# Shaping a minibinder against hypoxanthine phosphoribosyltransferase

The starting design is a 63-residue minibinder with two helices, set against hypoxanthine phosphoribosyltransferase from Chlorellaceae. All structures here are computed, and the verdicts on binding come from those models rather than from measurement.

Target sequence: MVTQRAASLHADIGEVLLTPETIAQRVGELGRELAGDYADKRPLVVGTLKGAVVFMADLVRAIEPVPAGLSLEFIRASSYGAGTVSSGKVALGGTLAAADIAGRHVLLVEDIVDSGRTAVALVDHFKAAGAASVKMASLLSKPARRTCAYKPEYLCFEVEDKFVVGYGLDFDEQYRSLPYVGVLRPELYTGFE

Starting binder sequence: MPREKQEFKDEKDAVDYVAYQTYRVRKKLKDNFGYDPDFKEEELEMLIEDIENALDFIRRRRQ

Predicted complex (target, then binder):
Amino acid sequence: MVTQRAASLHADIGEVLLTPETIAQRVGELGRELAGDYADKRPLVVGTLKGAVVFMADLVRAIEPVPAGLSLEFIRASSYGAGTVSSGKVALGGTLAAADIAGRHVLLVEDIVDSGRTAVALVDHFKAAGAASVKMASLLSKPARRTCAYKPEYLCFEVEDKFVVGYGLDFDEQYRSLPYVGVLRPELYTGFE
Amino acid sequence: MPREKQEFKDEKDAVDYVAYQTYRVRKKLKDNFGYDPDFKEEELEMLIEDIENALDFIRRRRQ
């Protein structure tokens, strides 16, 4: 007899798009590619809080052999909620100054790129701060939602234009801890929160 | 360049898509109450077009 011990968050998921095994396999492949591409570049790996935290952690541990001088940073980028964000500018949490960026090879890590506008703003910010190079690794992309030409240089998966959660992606700060990427049942978001 | 249009397997798939795009519209409007300088009407127009396409799919299958 099947019990309901595991049903709470999983019951809200209508379809699993990417299993934990599928994600781990692709992250491993990408980590090896990054190890080669950044072997002599002392990469500054910058993850966007909070959605990219799970992907960032797994990806960095998959970069083998580790490039000498690899360092990690996190930023918090707000596209709409900060109230202080100007056009083309990203509000950054923490102390990541231009001096920390200048001359570095920056690898931005994102959970999802859909329209591409946030991605372009971040790339432009790090370039303006004097990075020697700026590239992006994204777990997901929704090509149907893209409104600009930007494509991440490193991409794990393209997904259909569905409401995805899990592996760091959330709805109202829930579902981030699911070990997979799944589609949220419509009942959960058809009203105002 | 033209956007890739969403395809639907069946009526439930299209109904679920309408629910999602409607949520996005409500969220865009809600966020704009804070006067988002990056807000663009084209994004709403795209979402509305996506909803209309899904509704057309539903209507045709009920004929």

On the binder's first helix, Tyr20 and Tyr23 rest against the target's Phe163 and Tyr189, while Tyr17 hydrogen-bonds to the target's Asp161. On the second, Glu43 and Asp50 form salt bridges with the target's Arg117 and Arg145, respectively. Each design is made from, and compared with, the best so far, called the baseline.

## D36S

Does D36S improve predicted recognition of the target? No, recognition is essentially unaffected. Neither aspartate nor serine holds a steady contact from this binder loop position, so removing the charge appears to matter little. The baseline stays.

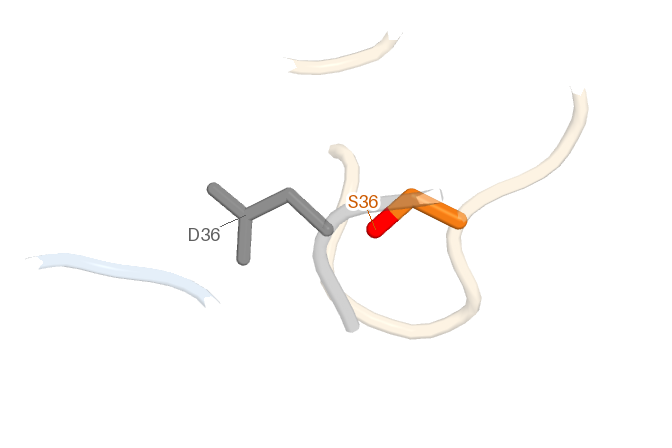
D36S, with no target residue near enough to draw; close-ups show old side chains in gray, new ones in orange and target residues in blue. Only one of the repeated predictions is pictured each time, with dashes for its possible hydrogen bonds; the description keeps to bonds found in a majority of the models.

## M1Y, E4A and Q21K

Is the M1Y, E4A and Q21K design predicted to bind more strongly than the baseline? Yes, more strongly. Where Met1 had no steady partner, the binder's Tyr1 lays its broad ring along the target's Arg146, Thr147, Cys148 and Ala149. Glu4 only grazed the target, whereas Ala4 nestles against its Pro143 with a hydrogen bond between backbones.

On the first helix, Lys21 turns a faint contact into a salt bridge with the target's Asp161, despite the like charge of nearby Arg145. The binder's Arg24 and Asp50 lose their bridges. Any of the substitutions could explain the net gain, and all carry forward.

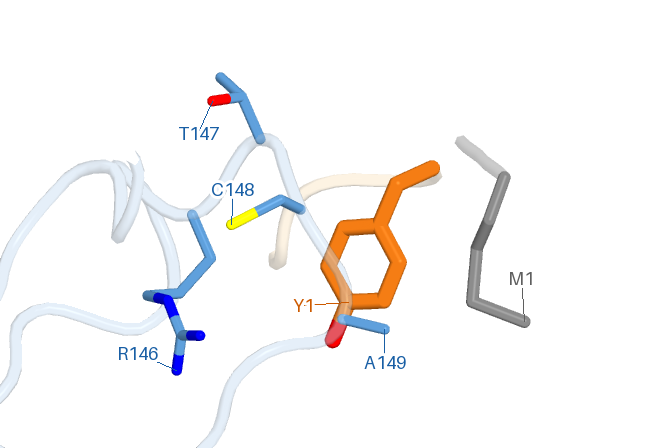
M1Y beside the target's Arg146, Thr147, Cys148 and Ala149.

## Y1F, R3K and F39Q

Do Y1F, R3K and F39Q make the binder less effective in the model? Yes, less effective. The pose shifts, and Phe1, lacking tyrosine's hydroxyl, keeps none of Tyr1's steady contacts. Lys3 leans on the target's Arg145, giving up Arg3's hydrogen bond to the Ala144 backbone, and loop residue Gln39 only brushes the target's Arg117. A loosened N-terminus is a plausible cause, and the baseline stands.

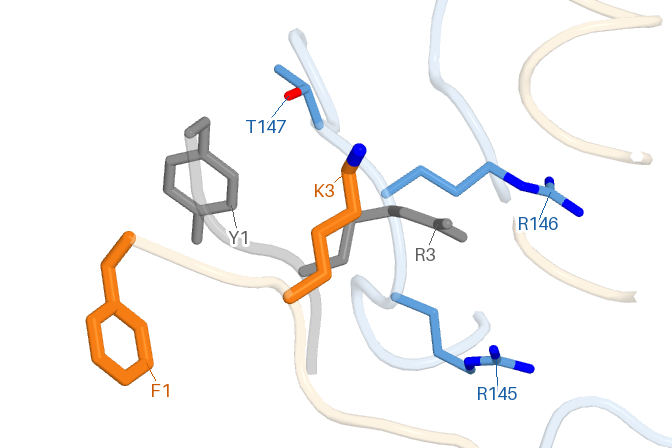
Y1F and R3K near the target's Arg145, Arg146 and Thr147.

## F33A and Y35L

Is any binding penalty predicted for F33A and Y35L? None; they bring a gain. Neither aromatic residue in this binder loop had a steady target contact. Ala33 has none either, and Leu35 just grazes the target's Tyr80, so the contacts hardly explain the result. Both substitutions enter the baseline.

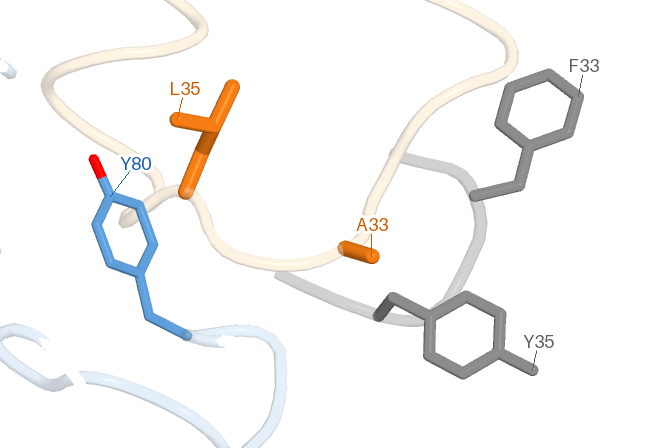
Y35L and F33A with the target's Tyr80.

## R3L, A19N, Y20F and E43V

Do R3L, A19N, Y20F and E43V improve modelled recognition? No, it becomes far worse, and no reliable pose emerges. In the baseline, the binder's Arg3 hydrogen-bonds to the target's Ala144 backbone, Tyr20 hydrogen-bonds to its Lys142, and Glu43 pairs with its Arg145. The nonpolar replacements cannot make these side-chain bonds, while Asn19 puts a polar group near the target's Pro186 and Tyr189. The blame cannot be divided, and all are discarded.

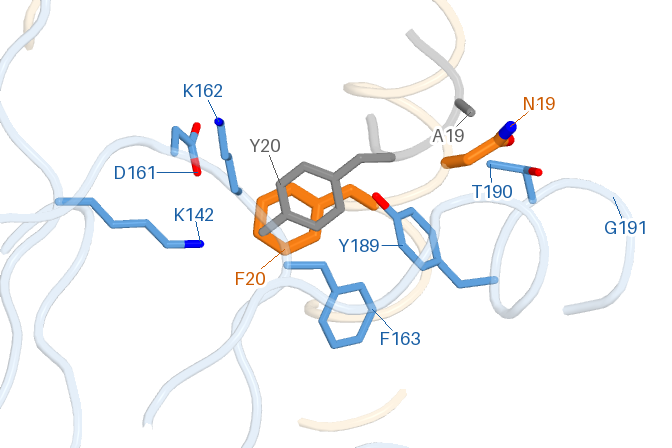
Y20F and A19N with target residues including Lys142, Asp161, Phe163 and Tyr189.

## D16E and K30S

Is the D16E and K30S design expected to be a stronger binder? No, a weaker one. Both positions lie on the binder's first helix. Glu16 rests on the target's Pro186 as Asp16 did, and neither Lys30 nor Ser30 has a steady partner. The pose moves, but these contacts leave the loss unexplained. The baseline is retained.

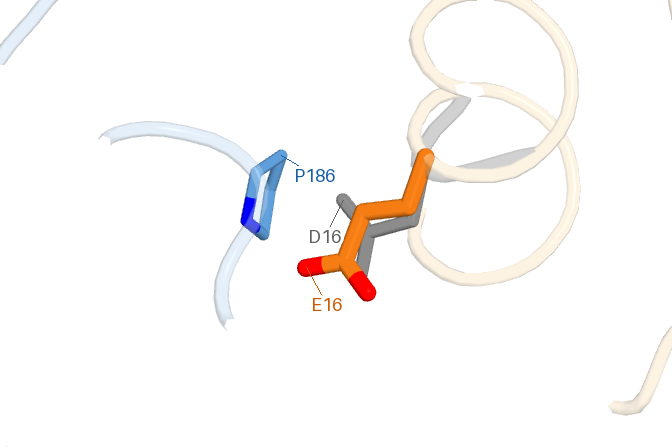
D16E beside the target's Pro186.

## Y23H, F39W and E42D

Do Y23H, F39W and E42D reduce the binder's predicted effectiveness? Yes, greatly. The smaller, more polar His23 still meets the target's Phe163 and Phe171 but loses Tyr189. Bulky Trp39 sits on the target's Thr84 rather than Arg117, where Phe39 lay, while Asp42 preserves Glu42's salt bridge to that arginine. The pose shifts and the binder's N-terminal loop loses contacts too. Disturbed aromatic packing may be responsible, and nothing is kept.

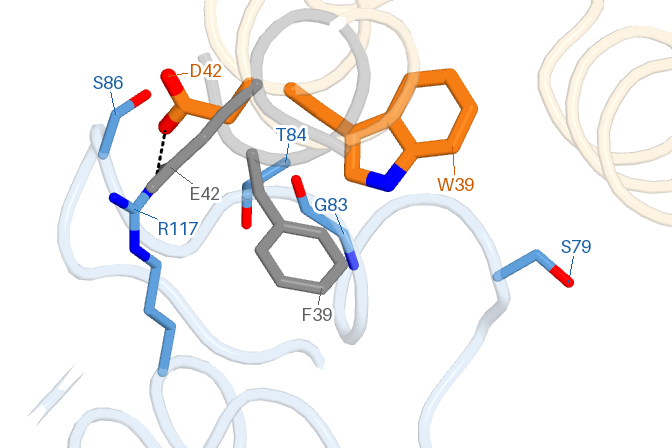
F39W and E42D among the target's Ser79, Gly83, Thr84, Ser86 and Arg117.

## A4V, Y17G, K21N and M46H

Is there a computed binding penalty from A4V, Y17G, K21N and M46H? Yes, a large one, with no trustworthy pose to inspect. The substitutions remove the binder's Tyr17 hydrogen bond and Lys21 salt bridge to the target's Asp161, and glycine tends to destabilize a helix. They also alter the residues lying against the target's Pro143 (Ala4) and Thr147 (Met46). Losing the hold on Asp161 is a reasonable but unproven explanation. The baseline remains.

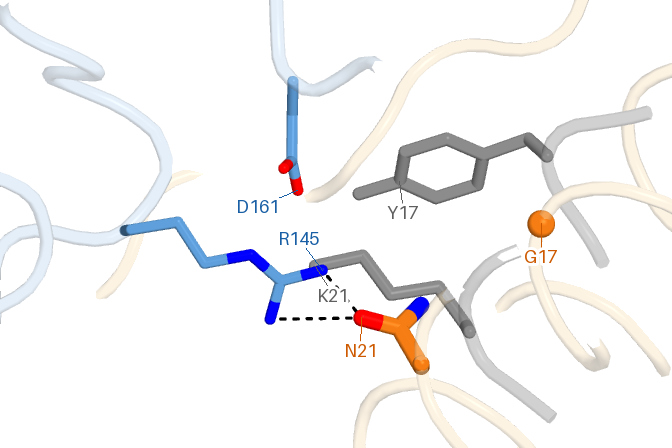
K21N and Y17G with the target's Arg145 and Asp161.

## A19L

Does A19L give better predicted recognition? No, about the same. On the binder's first helix, Ala19 lightly touches the target's Pro186, Tyr189 and Thr190, and the larger leucine settles against Pro186 and Thr190. There is evidently room for it, but the extra packing brings no clear gain, and the baseline keeps alanine.

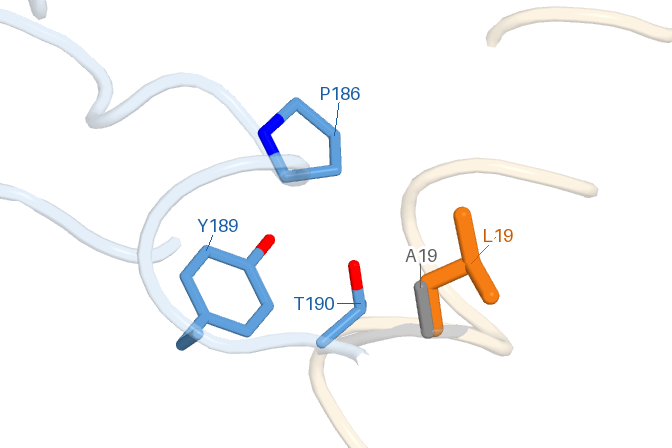
A19L near the target's Pro186, Tyr189 and Thr190.

## R3Q and G34T

Is the R3Q and G34T design a stronger binder in the model? No, roughly equivalent. Gln3 gives up Arg3's hydrogen bond and packing along the target's Ala144, Arg146 and Thr147, and Thr34 loses glycine's faint touch on the target's Tyr80. As the pose shifts, the binder's Tyr1 and Ala4 find the target's Arg145, and Pro2 finds its Pro143. These contacts may compensate, suggesting that Arg3 is replaceable. The baseline is unchanged.

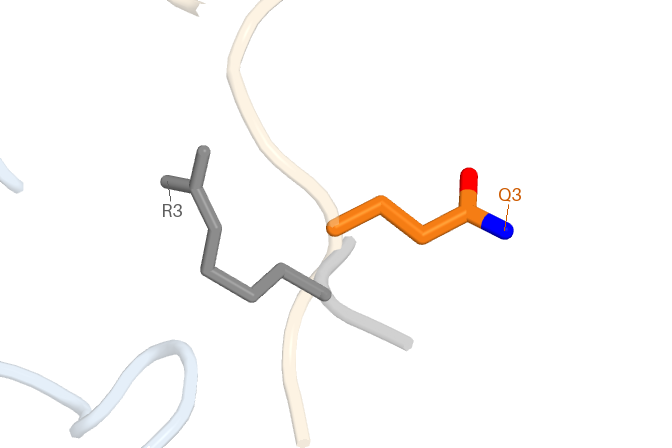
R3Q, with no target residue close enough to draw.

## A19L, R24Q, V25I and M46I

Do A19L, R24Q, V25I and M46I leave the binder less effective, as predicted? No, more effective. In a shifted pose, Leu19 reaches the target's Phe192 as well as Pro186 and Thr190. Neutral Gln24 removes a positive charge from beside the target's Lys142 and Arg145. Position 25 still has no steady contact, and Ile46, on the second helix, touches the target's Thr147 more lightly than methionine did.

Since A19L alone made little difference, the gain probably needs another substitution, perhaps through reduced repulsion at position 24. The whole set carries forward.

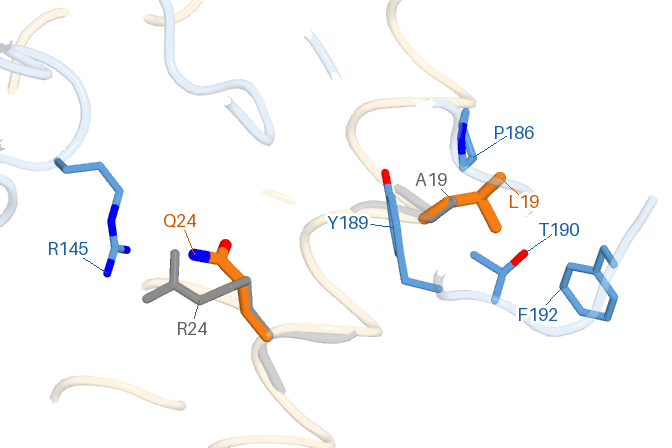
A19L and R24Q with the target's Arg145, Pro186, Tyr189, Thr190 and Phe192.

## K28V

Does K28V carry a predicted binding penalty? No, it brings a benefit. Neither side chain steadily touches the target from this position on the binder's first helix, so any effect is presumably indirect. Val28 joins the baseline.

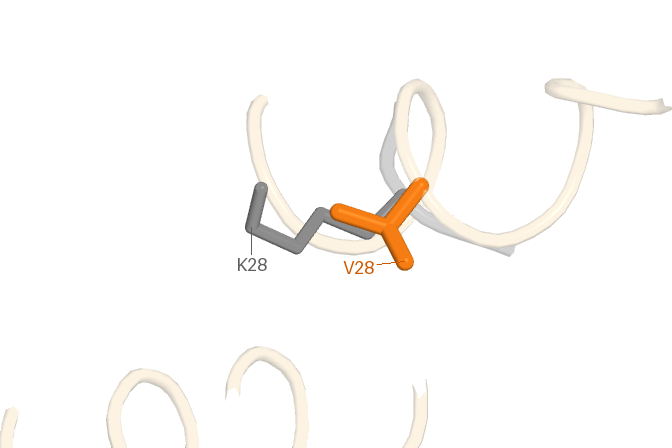
K28V, with no target residue within drawing range.

## E49D

Does E49D enhance computed recognition? No, it is about the same. The substitution shortens a side chain on the binder's second helix and preserves its charge, with no steady target contact before or after. The baseline keeps Glu49.

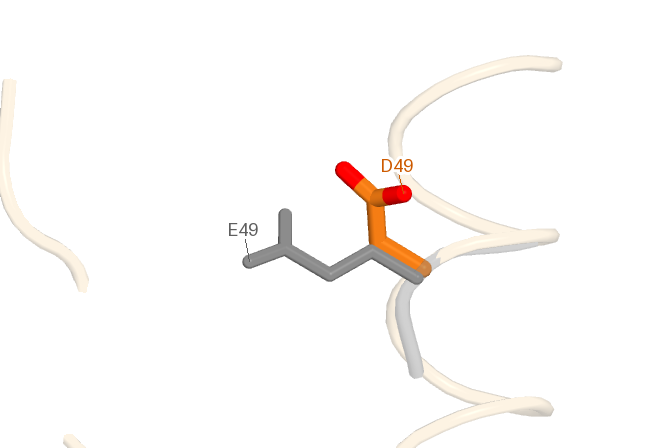
E49D, with no target residue near enough to show.

## N32E

Is the N32E design predicted to be a stronger binder? Yes, stronger. Like asparagine, glutamate finds no steady partner from this binder loop. Added negative charge might suit a site rich in arginine and lysine, but no contact demonstrates this. Glu32 is carried forward.

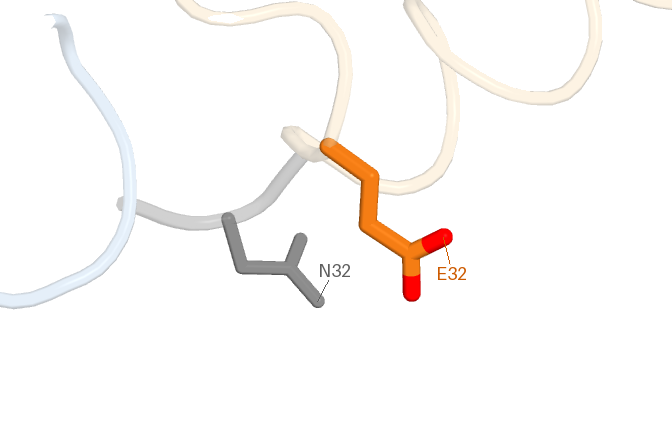
N32E, with no target residue close enough to show.

## A4I, V18I, Q24F and F39D

Do A4I, V18I, Q24F and F39D lower the binder's modelled effectiveness? Yes, sharply. Ile4 loses Ala4's packing and backbone hydrogen bond with the target's Pro143, and the binder's neighbouring Arg3 lets go of Ala144. Perhaps the branched side chain cannot fit so close. Ile18, like valine, has no steady contact, and Phe24 loses glutamine's light touch on the target's Arg145. Asp39 gains a salt bridge with the target's Arg117, yet that does not rescue the design, which is set aside.

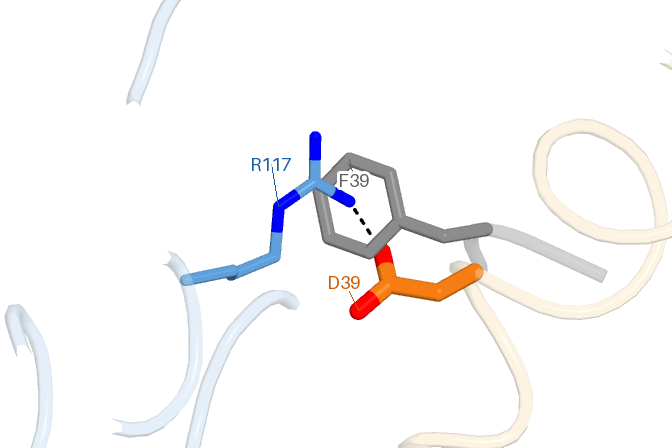
F39D beside the target's Arg117.

## What the target wants

The best design overall is the baseline reached with N32E. It has a confidently modelled interface and is predicted to bind far better than the start.

Its sequence: YPRAKQEFKDEKDAVDYVLYKTYQIRKVLKDEAGLDPDFKEEELEILIEDIENALDFIRRRRQ

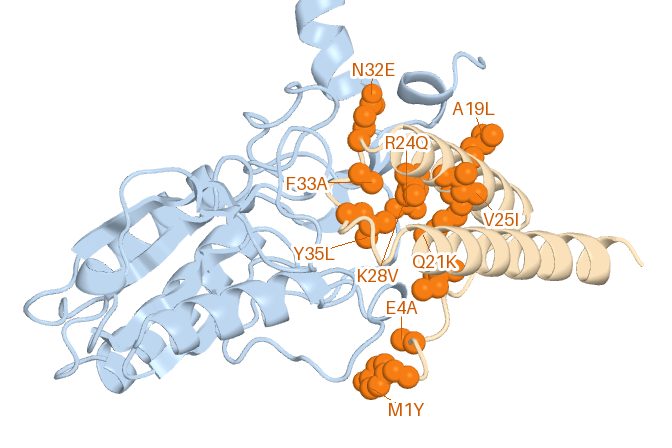
The final complex, with the target in pale blue, the binder in pale orange and side chains that differ from the start as orange spheres.

The predictions favor a first helix with Tyr20 and Tyr23 against the target's Phe163 and Tyr189, and with Tyr20's hydroxyl available to its Lys142. The binder's Tyr17 and Lys21 supply a hydrogen bond and a positive charge to the target's Asp161. Leucine fits at binder position 19, and neutral glutamine at 24.

At the binder's N-terminus, they favor tyrosine at position 1 along the target's Arg146 to Ala149, and a small residue at position 4 against its Pro143. Farther along, the binder's Phe39 and Glu42 meet the target's Arg117, and Glu43 pairs with its Arg145. The preferences for Val28 and Glu32 have no explanation in direct contacts.

The models argue against branched side chains at binder position 4, removing the partners of the target's Asp161, and replacing the binder's interface tyrosines. These cautions come from combined substitutions, so each remains an inference.